The target is a DUF3168 domain-containing protein from Pseudomonadota: MTNASFALQSAVFAALCADETMQSLVGVPPRLYDAVPPNPVFPYAVLGDGSETNAGTATEESSEHILTLTAWSQNGGHAESKSIADAIRFRLNNATLSLDGHALVDLRFVDCDYARQTDGETYSAKLRFRAVTEPI

The starting nanobody, numbered sequentially along its chain, is: EVQLAESGGGLVEPGGSLRLSCAASGRTISSLFMGWGRQAPGKQRELVATITDSGDTYYVDSVKGRFTISRDNAKNTVYLQMNSLKPEDTAVYYCNAFRLPGDYPIDDSWGQGTQVTVSS

This is the structural model for those sequences.
Amino acid sequence: MTNASFALQSAVFAALCADETMQSLVGVPPRLYDAVPPNPVFPYAVLGDGSETNAGTATEESSEHILTLTAWSQNGGHAESKSIADAIRFRLNNATLSLDGHALVDLRFVDCDYARQTDGETYSAKLRFRAVTEPI
Amino acid sequence: EVQLAESGGGLVEPGGSLRLSCAASGRTISSLFMGWGRQAPGKQRELVATITDSGDTYYVDSVKGRFTISRDNAKNTVYLQMNSLKPEDTAVYYCNAFRLPGDYPIDDSWGQGTQVTVSS
């Protein structure tokens, strides 16, 4: 039995792995991680922390998810991390994905936060998505 | 460690079909995400199809609707059914295994590949 949050994460991972733009930006297979390996090769993206809350009504079961992905880059500015963020947003916003044991009702881009890290060399783009799932 | 052996490639006419097989050994694939990639001459390898451990499938746009990835965990085998083949599909095809989302890819699991040639 796959819970909704894990089913959502698995579907997102598989969809991004098959995306041509992601492959051109973060490798083949794309460097998409839950747990970042030691000494990672840049650029890469991380499936970050999220949340799942009850969004059901008296008559319908539903869950709301916040899903975070962060792109990491060391290529002399914000351009690479922004390109990765655009690819993630394009693939996932309003996407139709198959979740094991659940229906994906909605998947929407919320925002993206761009940052230069304190080391002066590392750039990040942190995307948030809102998803709504229902049991089947 | 998983070892992968691709087979089923060949020469076909445009519009034709081929079915590729990827036999896995060394470990079971039932808990792994599996994929098919390809590398055309002078181009980088691209992953064209992915199947999750639960059987959900994802494809790049260039093959969507024409290619079907499937798995048979009892035979420890992954397949790629390729229909409506085009000259642009000419490449060496490789299968690949990777763990559940967030794990390291199993990059060294790529096999030697099988050649697919679509004559124009």

All structures and effects described here are computational predictions, and real binding may differ.

## Round 1: P101L

Binder P101, in CDR3, rests against Q9 and F13 on a target helix. With P101L, predicted binding is weaker. The variant cannot be placed reliably; leucine may fit poorly with this loop's present surroundings.

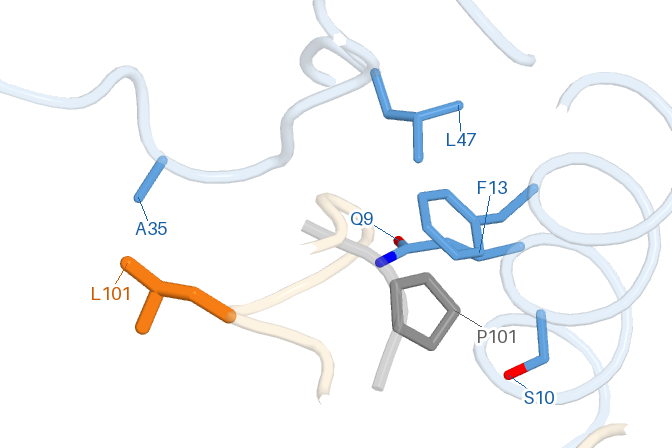
P101L overlaid on the earlier pose near target Q9, S10 and F13, with the old side chain gray, the new one orange and target residues blue. Each close-up shows one of several predicted models, with close polar atoms joined by dashes; a bond that most other predictions lack is treated as absent in the text.

## Round 2: D56S

In CDR2, D56 grazes the target loop residues S98 and D100. D56S is expected to help and becomes the baseline. Serine only brushes S98, while binder F33 gains contact with target S10. Removing a negative charge near target D100 plausibly relieves repulsion.

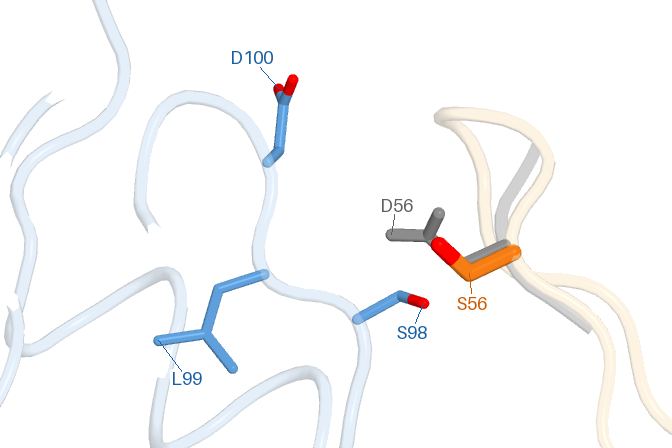
D56S beside target S98, L99 and D100.

## Round 3: Y58V

CDR2's Y58 lies against target A14, A15 and L97 and hydrogen-bonds to the backbone of S98. Y58V is predicted to bind worse, leaving the pose uncertain. Valine has neither the ring nor the hydroxyl, so it probably cannot bridge helix and loop.

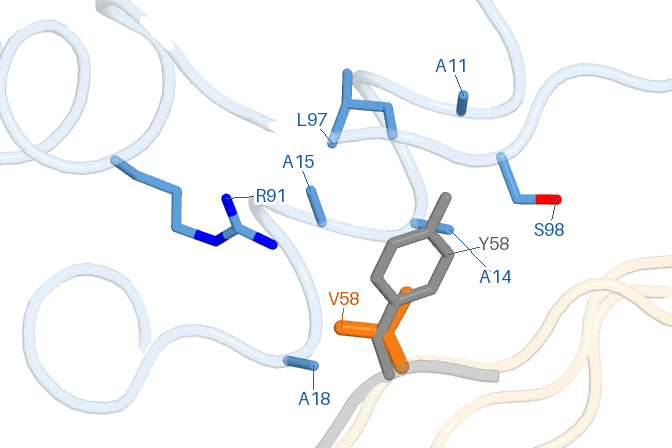
Y58V with target A14, A15, L97 and S98.

## Round 4: P101G + G102Y

Binder P101 now touches target S10 and F13, and G102 shares a backbone hydrogen bond with target D34. P101G + G102Y is expected to hurt. Glycine only skims target D34 and A35, tyrosine skims F6, and binder F33 and F98 both lose target F13. Either mutation could be reshaping CDR3.

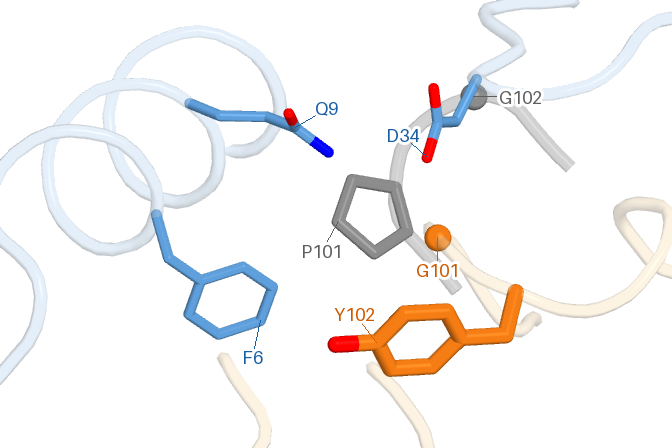
P101G + G102Y near target F6, Q9 and D34, with the old binder overlaid on the new pose.

## Round 5: P101G + Y104D

This pair replaces the same proline along with CDR3's Y104, which leans on target P37. Predicted binding is much weaker, and no dependable pose emerges. Glycine may loosen the loop, while aspartate gives up a favorable aromatic contact with proline; their shares cannot be separated.

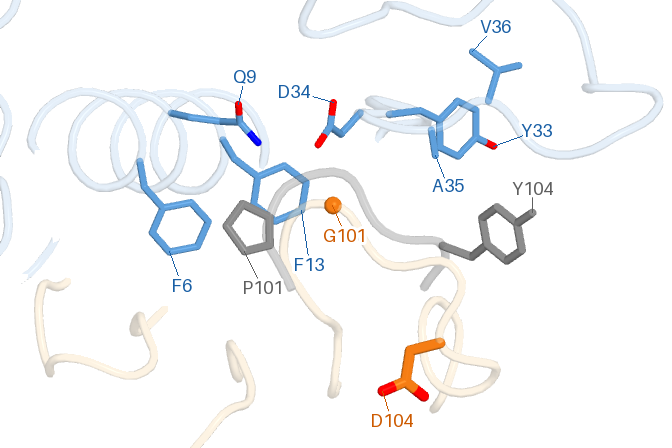
P101G + Y104D overlaid on the earlier pose near target F13, Y33, D34 and V36.

## Round 6: Y58L + P101L

Binder Y58 links the target's helix to its S98 loop, and P101 meets target S10 and F13. Changing both to leucine is expected to hurt greatly. The placement is unreliable, consistent with the earlier setbacks from mutating each position alone.

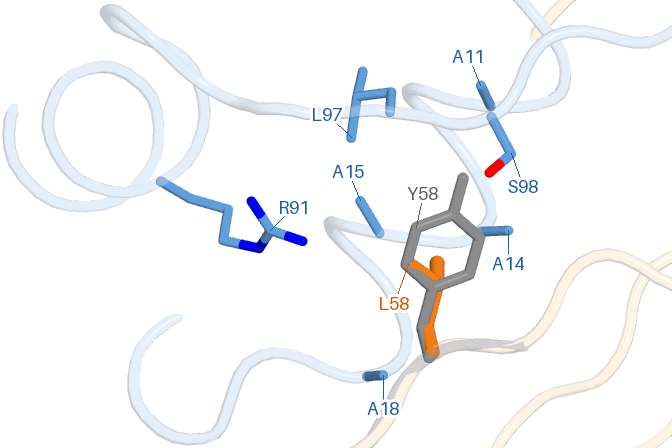
Y58L overlaid on the earlier pose among target A14, A15, L97 and S98.

## Round 7: F33L + L100V

F33, in CDR1, covers target S10, F13 and A14, while CDR3's L100 just reaches F13. F33L + L100V is predicted to bind better and is carried forward. L33 keeps F13 and A14, V100 has no consistent contact, and binder S56 gains a hydrogen bond to the target S98 backbone. Less bulk may let the binder settle against the helix, though neither mutation can be credited alone.

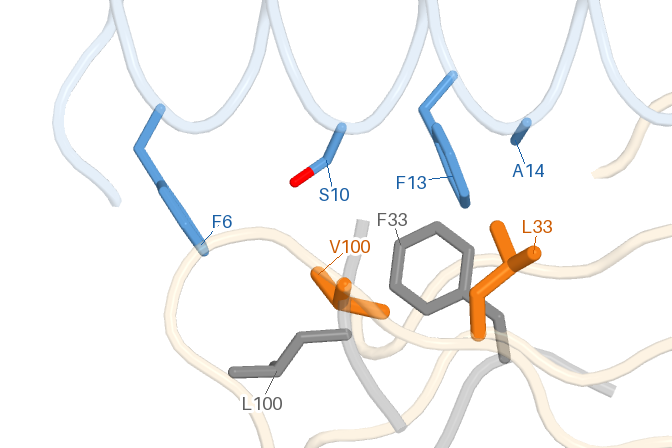
F33L + L100V facing target F6, S10, F13 and A14.

## Round 8: P101L

In the current baseline, binder P101 contacts target F6. With P101L, predicted binding is stronger, and this becomes the baseline. Leucine reaches target F6, Q9 and D34, binder T52 meets target S10, and the G102 backbone hydrogen-bonds to target D34.

The same mutation was unfavorable in round 1. The intervening changes apparently position CDR3 where a longer hydrophobic side chain is useful, so a rejected mutation can deserve another try.

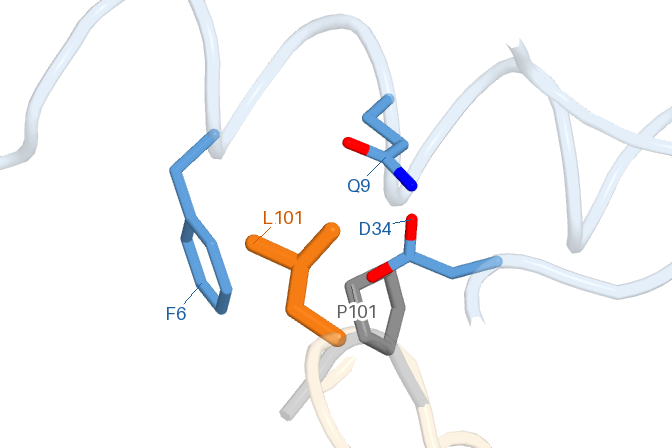
P101L with target F6, Q9 and D34.

## Round 9: L33F + V100L

Binder L33 now sits on target A14, and V100 on target S10. L33F + V100L restores the original residues and is predicted to bind far worse, with no trustworthy pose. Since D56S is still present, this suggests that L101's benefit depends on the smaller residue at 33, 100 or both.

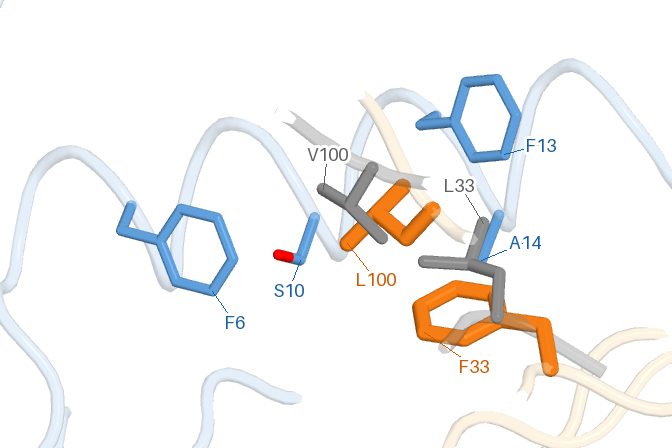
L33F + V100L near target S10, F13 and A14.

## Round 10: S54N + F98Y

CDR2's S54 touches target D100, and CDR3's F98 nestles against target C17 and P29. S54N + F98Y is expected to hurt badly, and the pose becomes uncertain. The added hydroxyl may be unwelcome in a nonpolar patch, or asparagine may crowd the target loop.

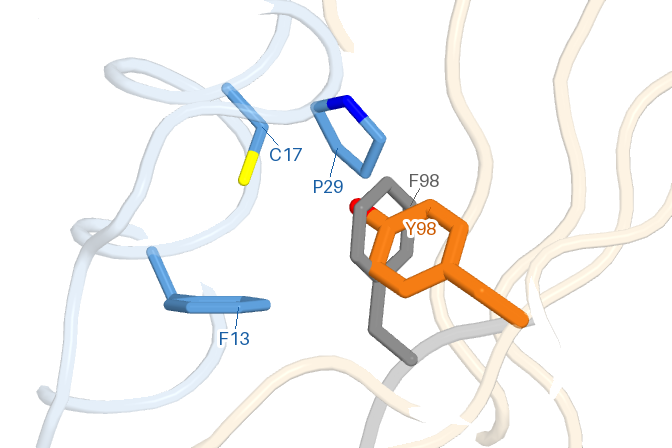
F98Y beside target F13, C17 and P29.

## Round 11: L33F + S56N

Binder L33 contacts target A14, while S56 lies against target S98 and hydrogen-bonds to its backbone. Under L33F + S56N, predicted binding is far weaker. The complex cannot be modelled with confidence. Restoring F33 is shared with round 9, which points toward crowding at the helix, but asparagine may contribute too.

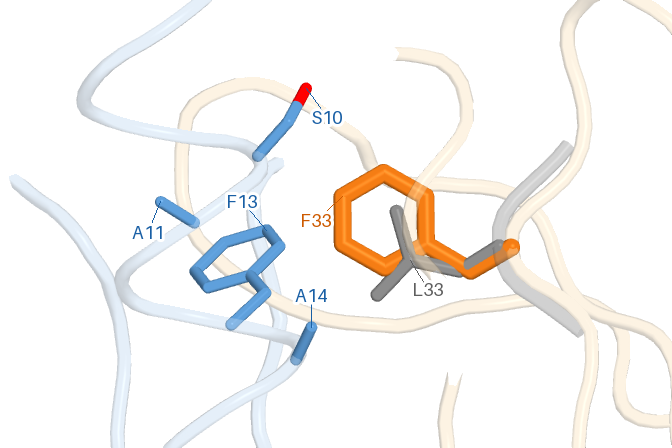
L33F overlaid on the earlier pose near target S10, A11, F13 and A14.

## Round 12: S56H + Y58W

Binder S56 and Y58 both hydrogen-bond to the target S98 backbone, and Y58 also covers A11, A14, A15 and L97. S56H + Y58W is predicted to bind much worse. No reliable pose results, perhaps because both hydroxyls are lost and larger rings must fit a snug site.

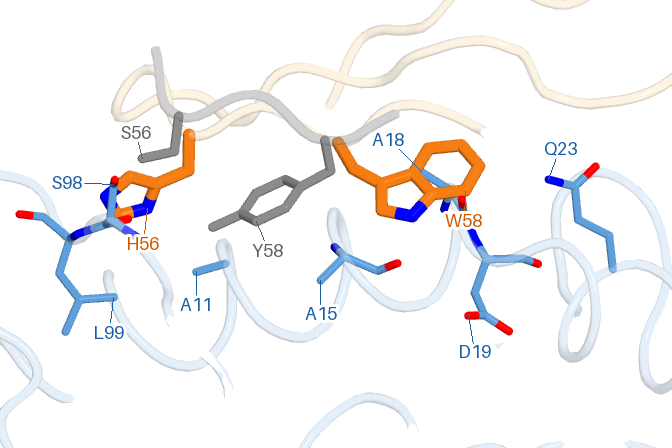
S56H + Y58W overlaid on the earlier pose near target A11, A15, S98 and L99.

## Round 13: D103G

CDR3's D103 makes only glancing contact with target A35. D103G leaves predicted binding about the same, so the baseline stays. Glycine makes no lasting contact, suggesting that the aspartate contributes little.

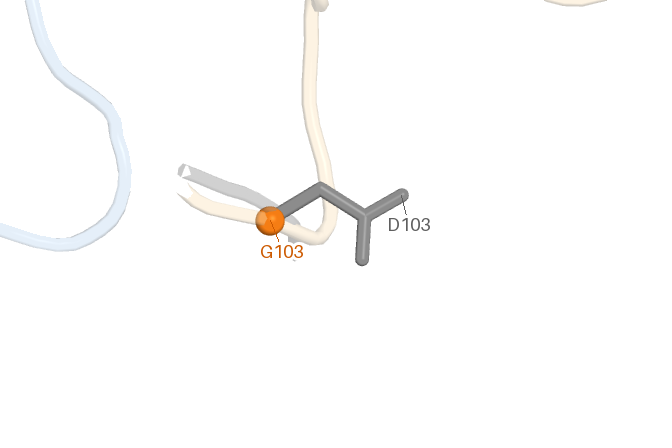
D103G, with no target residue close enough to be drawn.

## Round 14: L33I + V100Y

Binder L33 and V100 rest on target A14 and S10, respectively. L33I + V100Y is expected to hurt severely. The pose shifts, I33 merely brushes target F13, and Y100 finds no steady partner. Isoleucine's branching near the backbone or tyrosine's bulk may spoil the fit to the helix.

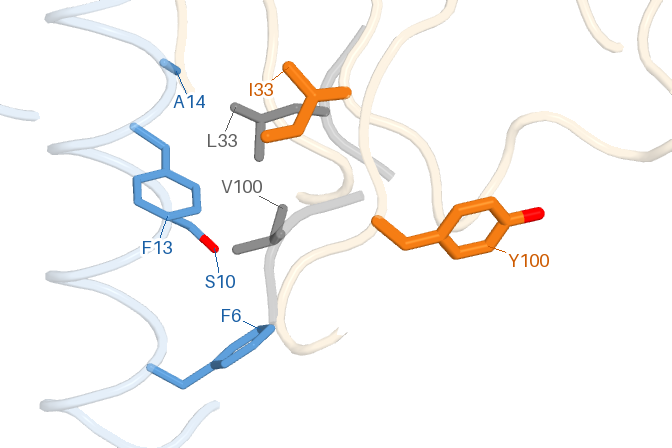
L33I + V100Y near target F6, S10, F13 and A14.

## Round 15: T57A + I106P

Neither T57 in CDR2 nor I106 in CDR3 touches the target consistently. T57A + I106P is expected to help, and both mutations enter the baseline. A57 still makes no steady contact, but P106 meets target Y33. Proline suits an aromatic face and may stiffen CDR3, although an indirect effect of A57 remains possible.

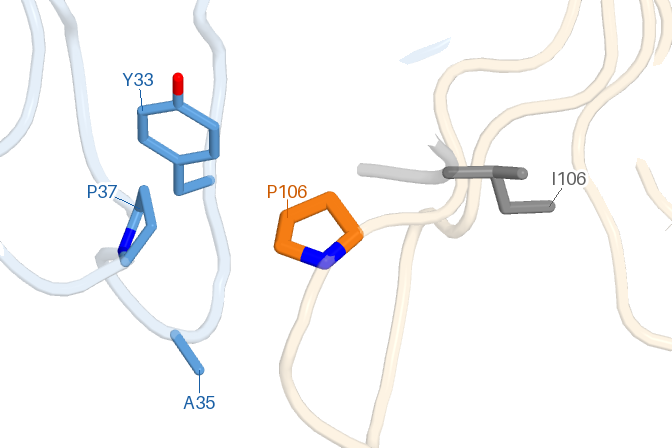
I106P near target Y33, A35 and P37, with the old binder overlaid on the new pose.

## Round 16: S56I

Binder S56 still touches target S98 and hydrogen-bonds to its backbone. Predicted binding is weaker with S56I. Isoleucine keeps the contact but cannot make the side-chain hydrogen bond, and binder L47 loses target C17. A small hydroxyl-bearing residue seems to fit best here.

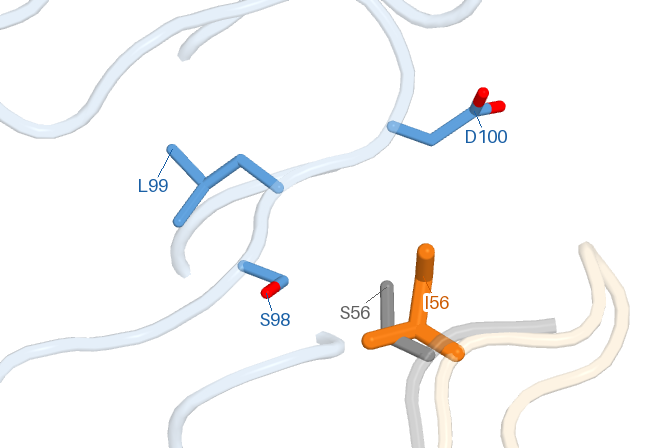
S56I beside target S98, L99 and D100.

## Round 17: L101W

Binder L101 lies against target F6. L101W is predicted to bind about as well and is not adopted. Tryptophan reaches target F6, Q9 and S10, so there appears to be room, but broader contact brings no clear predicted gain.

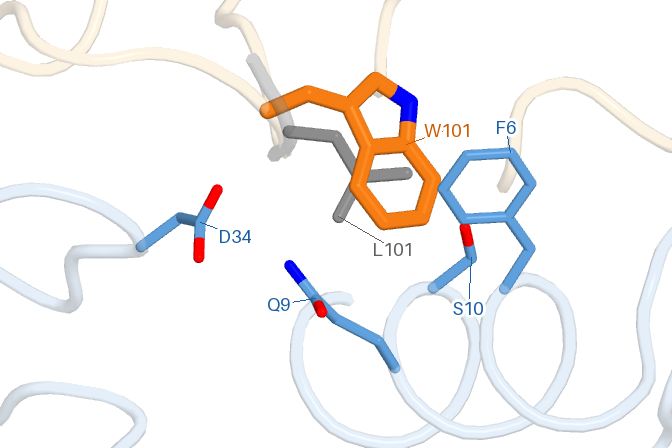
L101W with target F6, Q9, S10 and D34.

## What the predictions favor

The best design comes from round 15 and carries F33L + D56S + T57A + L100V + P101L + I106P. It has a confidently modelled interface and is predicted to bind far better than the starting nanobody.

Its sequence is: EVQLAESGGGLVEPGGSLRLSCAASGRTISSLLMGWGRQAPGKQRELVATITDSGSAYYVDSVKGRFTISRDNAKNTVYLQMNSLKPEDTAVYYCNAFRVLGDYPPDDSWGQGTQVTVSS

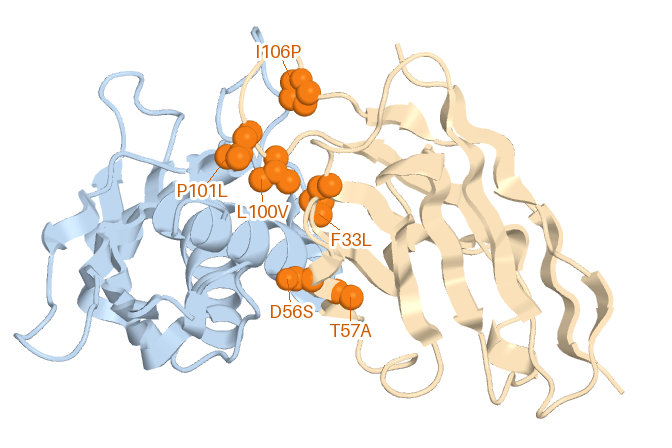
The final complex, with the target pale blue, the binder pale orange and side chains that differ from the start as orange spheres.

Along the target helix, the predictions favor moderately sized binder residues: leucine at 33 against target F13 and A14, paired with valine at 100. With that pair in place, binder position 101 suits a sizable hydrophobic side chain against target F6, either leucine or tryptophan.

At the target's S98 loop, they favor binder S56 and Y58, whose hydroxyls can bond to the backbone while the tyrosine ring covers the helix alanines and L97.

The target's proline-rich loops take rings and nonpolar groups. Binder F98 and L47 meet target P29 and nearby C17, W110 meets V28 and P29, Y104 covers V36 to P38, and P106 meets Y33. This support is less direct, since these binder positions are mutated only in pairs or not at all.

The predictions argue against extra bulk at binder positions 33 and 100, an acidic or larger residue at 56, and replacing Y58. Both variants with glycine at 101 also fare worse, though each carries a second mutation.